Designing a helical minibinder for a Parabacteroides HEPN domain protein

This site asks a binder to bury aromatic and aliphatic side chains while accommodating the charged groups around them. It lies on a HEPN domain-containing protein from Parabacteroides, and the binder was a 93-residue helical miniprotein. All structures here were predicted, and every verdict on binding was computed from them rather than measured.

Target sequence: MIDDELRFNIVNYRLFSARNSLGEVLSLSRDQYFNAAISRMYYACFHAASALLINAGIEARTHTGVRQMLGKDFVQTGILSRDMSKFYTNLYSKRQSSDYDDFFDYTSEDIDELYPQAVAFIDAIEKIIKG

Starting binder: DEVEKLYEEIAKELVDEIKREFYDILRMKGIKKGPENKFKIFSAMLETEKIIKKLIKEKFKEKSGKIITDDEALEIYMRIERVLIKVAQKIMQ

At the start, binder helix 2 lay against target Y13 and F16, while helix 3 ran from target H63 and R95 to L6 and N9. All mutations were in the binder, and each mutant was compared with the working design, the best found up to that point.

With F39L+L74H+Y77H, binding would probably have been about the same. L39 still touched target F16. H74 kept target F46 but lost Y43 and H47, and H77 gave up a marginal contact with target Y13. New salt bridges to target R61 and R95 may have offset these losses. The starting binder remained the working design.

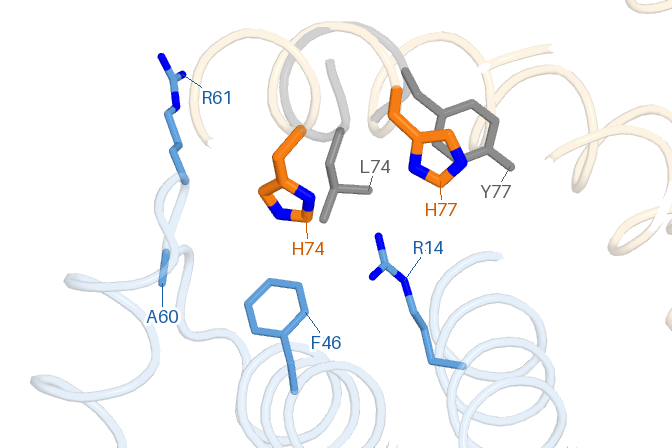
L74H+Y77H near target R14, F46 and R61, with the old binder laid onto the new pose, old side chains gray, new ones orange and target residues blue. Each close-up shows one of several predicted models, with close polar atoms joined by dashes; some don't hold up in repeat predictions, and the text doesn't count them.

In silico, K50R+Q89M raised affinity for the target. R50 preserved the salt bridge to target E24. M89 traded a hydrogen bond to target N9 for packing against E5, L6 and N9. A flexible, nonpolar side chain plausibly suited the surface around that leucine, although neither mutation was tested alone. This mutant became the working design.

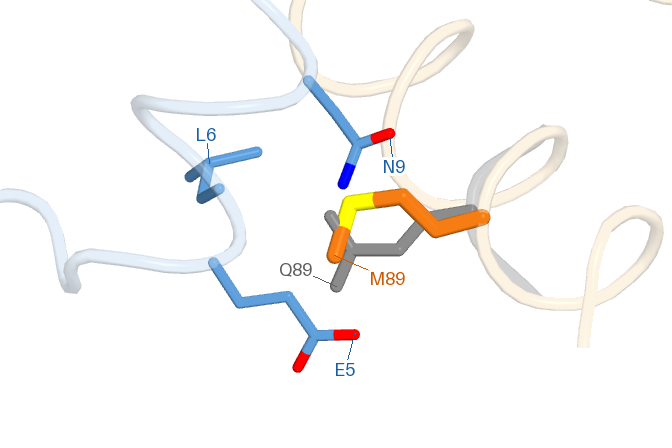
Q89M beside target E5, L6 and N9.

Following D71P+E75R, the modelled complex was far less stable. D71 had formed a salt bridge with target R95 and hydrogen bonds with Y43 and H63, whereas P71 only touched T62. R75 lost the glutamate's hold on target T62 and H63 and brought positive charge close to R61. Either that repulsion or proline's missing backbone NH could have been costly, and both mutations were dropped.

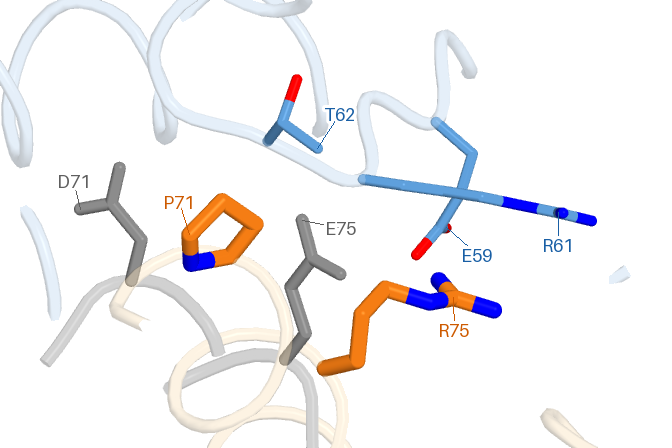
D71P+E75R near target E59, R61 and T62, with the old binder laid onto the new pose.

Binding was evaluated for L46M+E75Q, which hurt it in the prediction. M46 covered the same target residues as leucine (Y13, F16, S17 and N20), and Q75 kept the contacts with target T62 and H63. These contacts did not explain the decline, though removing a negative charge near target R61 may have contributed. The working design stood.

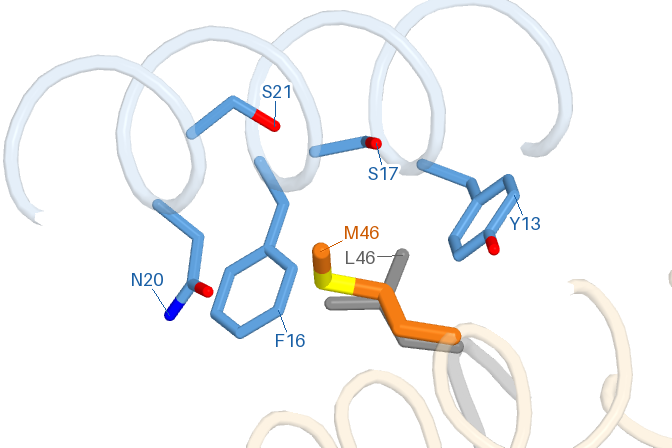
L46M among target Y13, F16, S17 and N20.

If F39Y+F42L were made, binding would probably be little changed. Y39 met target F16 as phenylalanine had, and the smaller L42 lost target N12 but retained Y13 and F16. Covering those two rings apparently did not require an aromatic residue at 42. Neither mutation was kept.

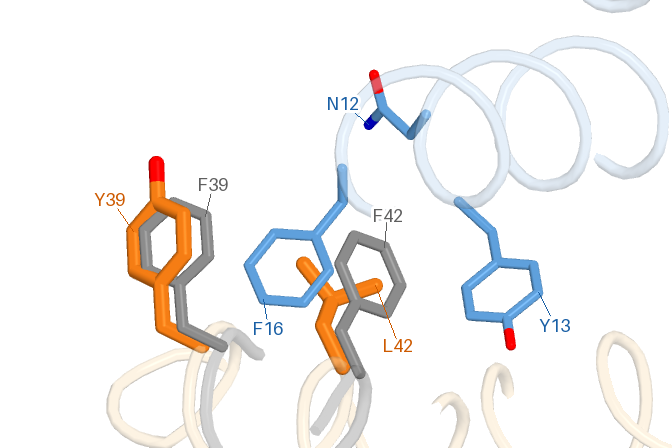
F39Y+F42L beside target N12, Y13 and F16.

I25V+D71M+R82E left computed affinity about where it was. Position 25 made no steady target contact before or after. M71 replaced the salt bridge to target R95 with packing on Y42, Y43, H63 and R95, and avoided aspartate's like-charge approach to D99. E82 lost the salt bridge to target E59 and the packing on I2 and I10, touching L6 instead. Gains and losses may have cancelled, and the mutant was set aside.

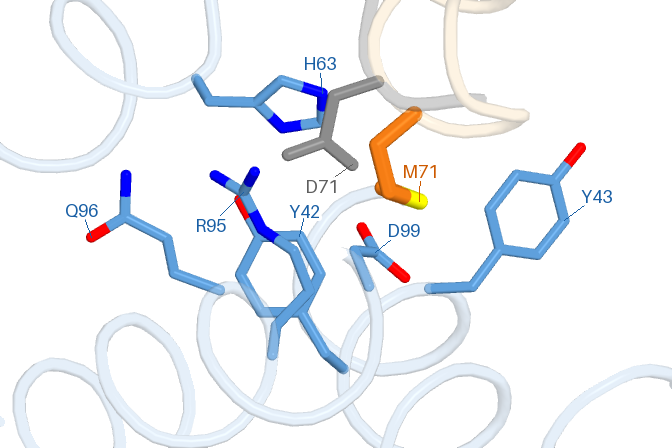
D71M among target Y42, Y43, H63, R95 and D99.

Following T69N+L74N+E81L, the predicted complex was about equally stable. Neither residue at 69 touched the target steadily. N74 kept target F46 and exchanged packing on Y43 and H47 for a hydrogen bond to the R61 backbone. L81 stayed on target Y13 but lost the salt bridge to R14, while binder D70 gained one with target R95, perhaps compensating. The working design was unchanged.

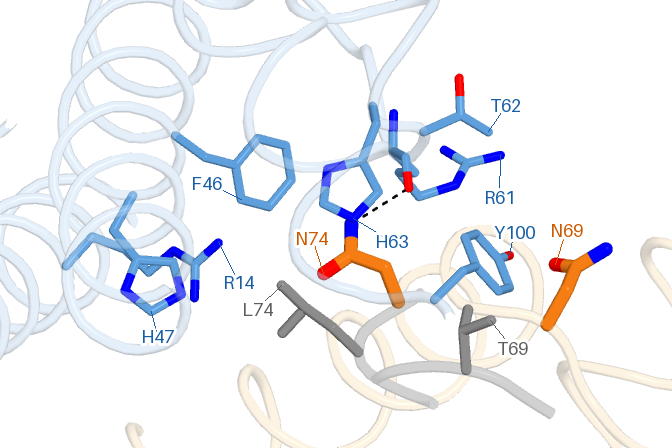
T69N+L74N with target F46, H47, R61 and Y100.

Testing F39N+D71M+I85V showed that it helped modelled binding. N39 still touched target F16. M71 again swapped a salt bridge for packing, here on target Y42, H63 and R95, and kept the backbone hydrogen bond to H63. The shorter V85 retained target L6, N9 and I10 but left Y13, and binder E49 gained a hydrogen bond to target Y43. The helices may have settled more comfortably, but no single mutation could be credited. All three were carried forward.

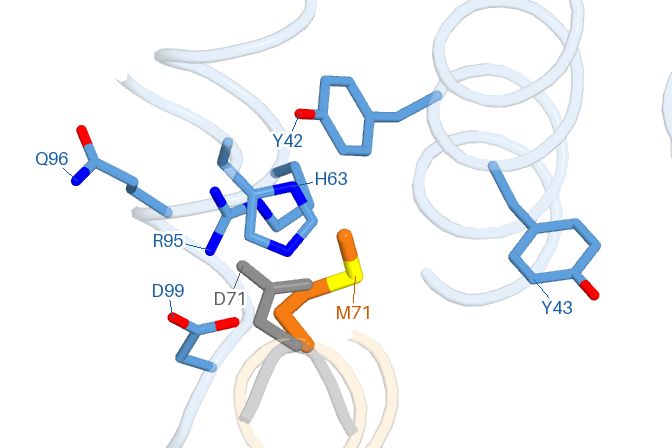
D71M with target Y42, H63 and R95.

With L46I+E81L+M92R, binding would probably have been compromised. I46, branched closer to the backbone than leucine, lost target S17. L81 packed on target Y13 and R14 without glutamate's salt bridge, and R92 lost a faint contact with target N9. Since E81L had been tolerated in another combination, suspicion fell more on the other two mutations. None was kept.

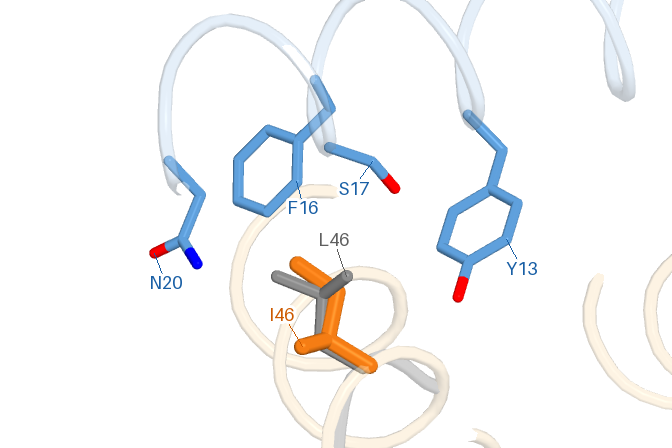
L46I beside target Y13, F16, S17 and N20.

In silico, K38H+E75Y+R79Y lowered affinity sharply, and the mutant was discarded. No reliable pose emerged, so its contacts could not be read. Previously, K38 had grazed target N12, R79 had lain against target R61, and E75 had hydrogen-bonded to the target H63 backbone. Two bulky rings may have crowded this patch of the target.

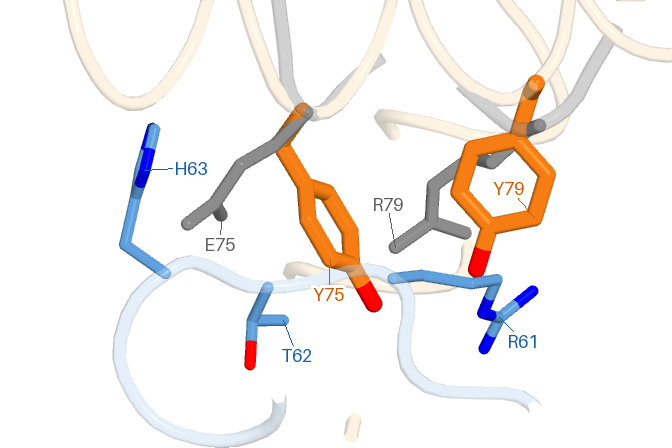
E75Y+R79Y near target R61, T62 and H63, with the mutant laid onto the earlier design's pose.

Following I25V+M92R, the computed complex was much less stable. V25, like isoleucine, made no steady target contact, and R92 actually gained a hydrogen bond to target N9. Binder L46 lost its backbone hydrogen bond to target Y13, but that had also happened harmlessly with F39Y+F42L, so the contacts left the drop unexplained. M92R was the likelier cause, as I25V had been tolerated earlier. Both were dropped.

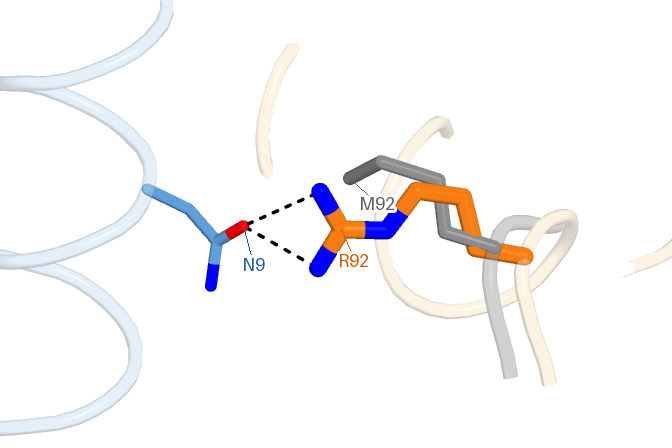
M92R beside target N9.

Binding was evaluated for R82E+I91V, which was predicted neither to help nor to hurt. E82 again exchanged the salt bridge to target E59 for packing on L6, and position 91 stayed out of steady contact. A second tolerated charge reversal suggested that this salt bridge contributed little. The working design stayed as it was.

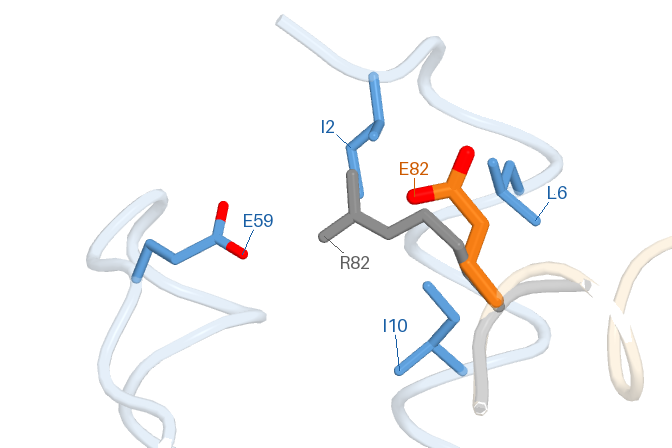
R82E with target I2, L6, I10 and E59.

Had V15T+M28R+M71D been made, binding would probably have been much the same. Positions 15 and 28 had no steady target contacts in either form. The restored D71 gave up target Y42 but regained its salt bridge with R95 and hydrogen bond with Y43. Aspartate and methionine thus seemed comparable here, which cautioned against crediting the earlier gain to D71M alone. M71 was retained, along with the rest of the working design.

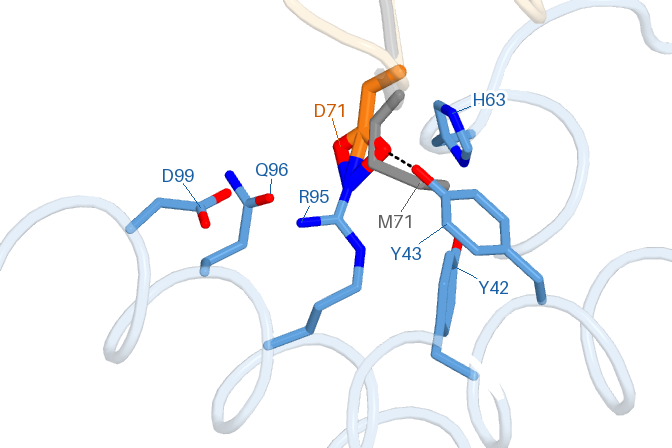
M71D among target Y42, Y43, H63, R95 and D99.

In silico, N39Y+S43L did not appreciably alter affinity. Y39 touched target F16 as asparagine had, and L43 packed on that ring where serine had only brushed it. Extra coverage of F16 apparently offered little, and the mutant was not adopted.

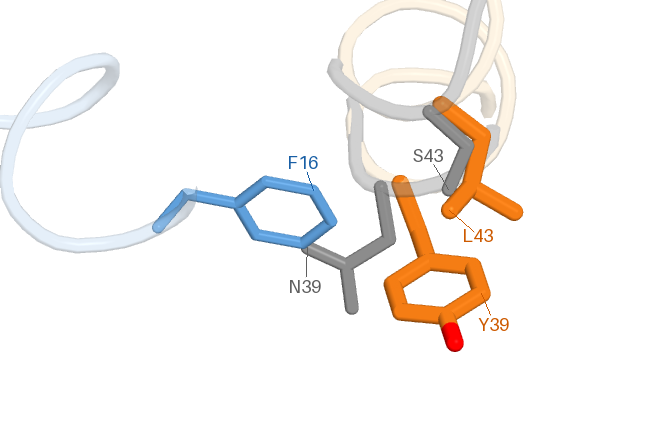
N39Y+S43L beside target F16.

Following E4L+E75Q, the modelled complex was less stable. L4 lost the salt bridge to target R61, although binder E8 formed one instead. Q75 again kept its contacts with target T62 and H63, while binder M71 lost its packing on target R95 and its hydrogen bond to H63. Both mutants containing E75Q had now fared worse, hinting that the charge mattered as well as the shape. The two glutamates were retained.

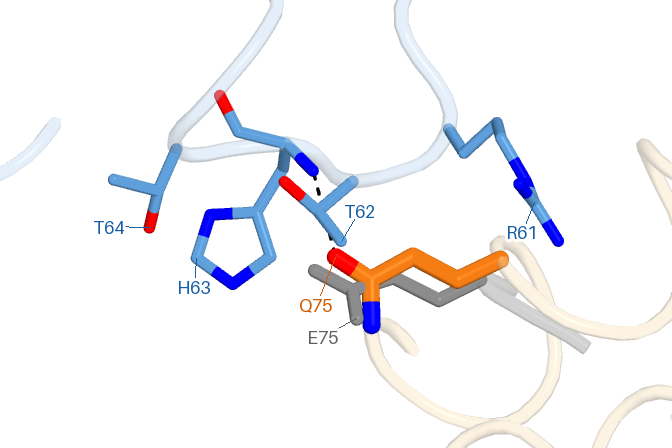
E75Q near target R61, T62 and H63.

Binding was evaluated for E4K+E81K, which hurt it severely in the prediction. The mutant had no dependable pose. E4 and E81 had formed salt bridges with target R61 and R14, respectively, so the lysines probably turned two attractions into repulsions. It was discarded.

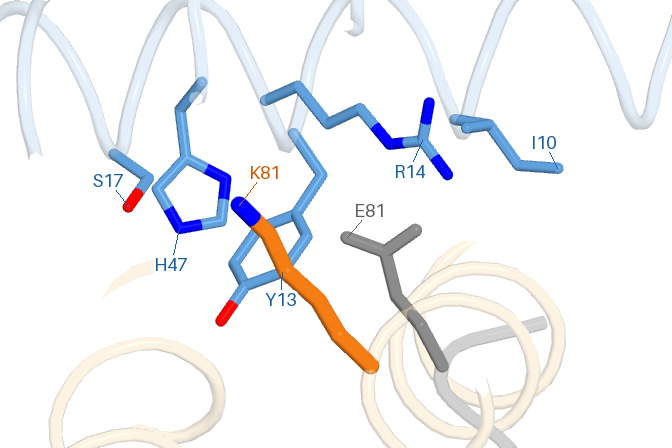
E81K near target Y13, R14 and H47, with the mutant laid onto the earlier design's pose.

The best design overall carried F39N+K50R+D71M+I85V+Q89M. It had a confidently modelled interface and was predicted to bind far better than the starting binder.

Final binder: DEVEKLYEEIAKELVDEIKREFYDILRMKGIKKGPENKNKIFSAMLETERIIKKLIKEKFKEKSGKIITDMEALEIYMRIERVLVKVAMKIMQ

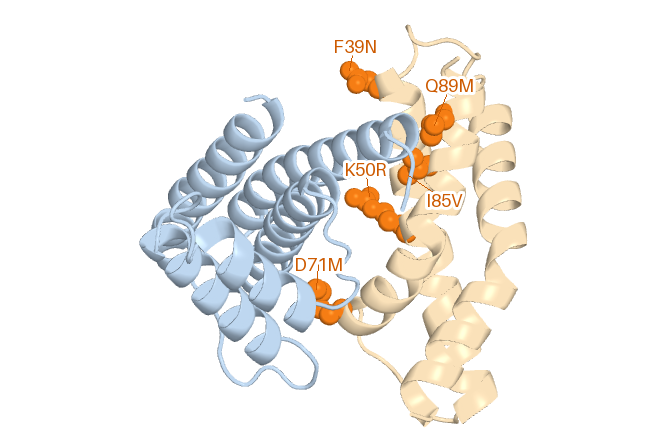
The final complex, with the target pale blue, the binder pale orange and side chains that differ from the start as orange spheres.

The predictions favored a binder that covered target Y13 and F16 with nonpolar side chains at 42, 45 and 46, preferably leucine at 46, with E49 hydrogen-bonding to target Y13 and Y43. They also favored V85 and M89 against the target helix bearing L6 and N9, while L74 and M78 covered target F46 and R50 paired with target E24. Position 71 accepted methionine or aspartate against target H63 and R95, and positions 39, 74 and 82 tolerated varied chemistry.

Glutamate was favored at 75, beside target T62 and H63, since every mutant that replaced it fared worse. Acidic residues at 4 and 81 suited target R61 and R14. The models argued against adding positive charge near those arginines, and against proline at 71, paired tyrosines at 75 and 79, and arginine at 92. Because mutations always came in groups, each of these preferences remains an inference.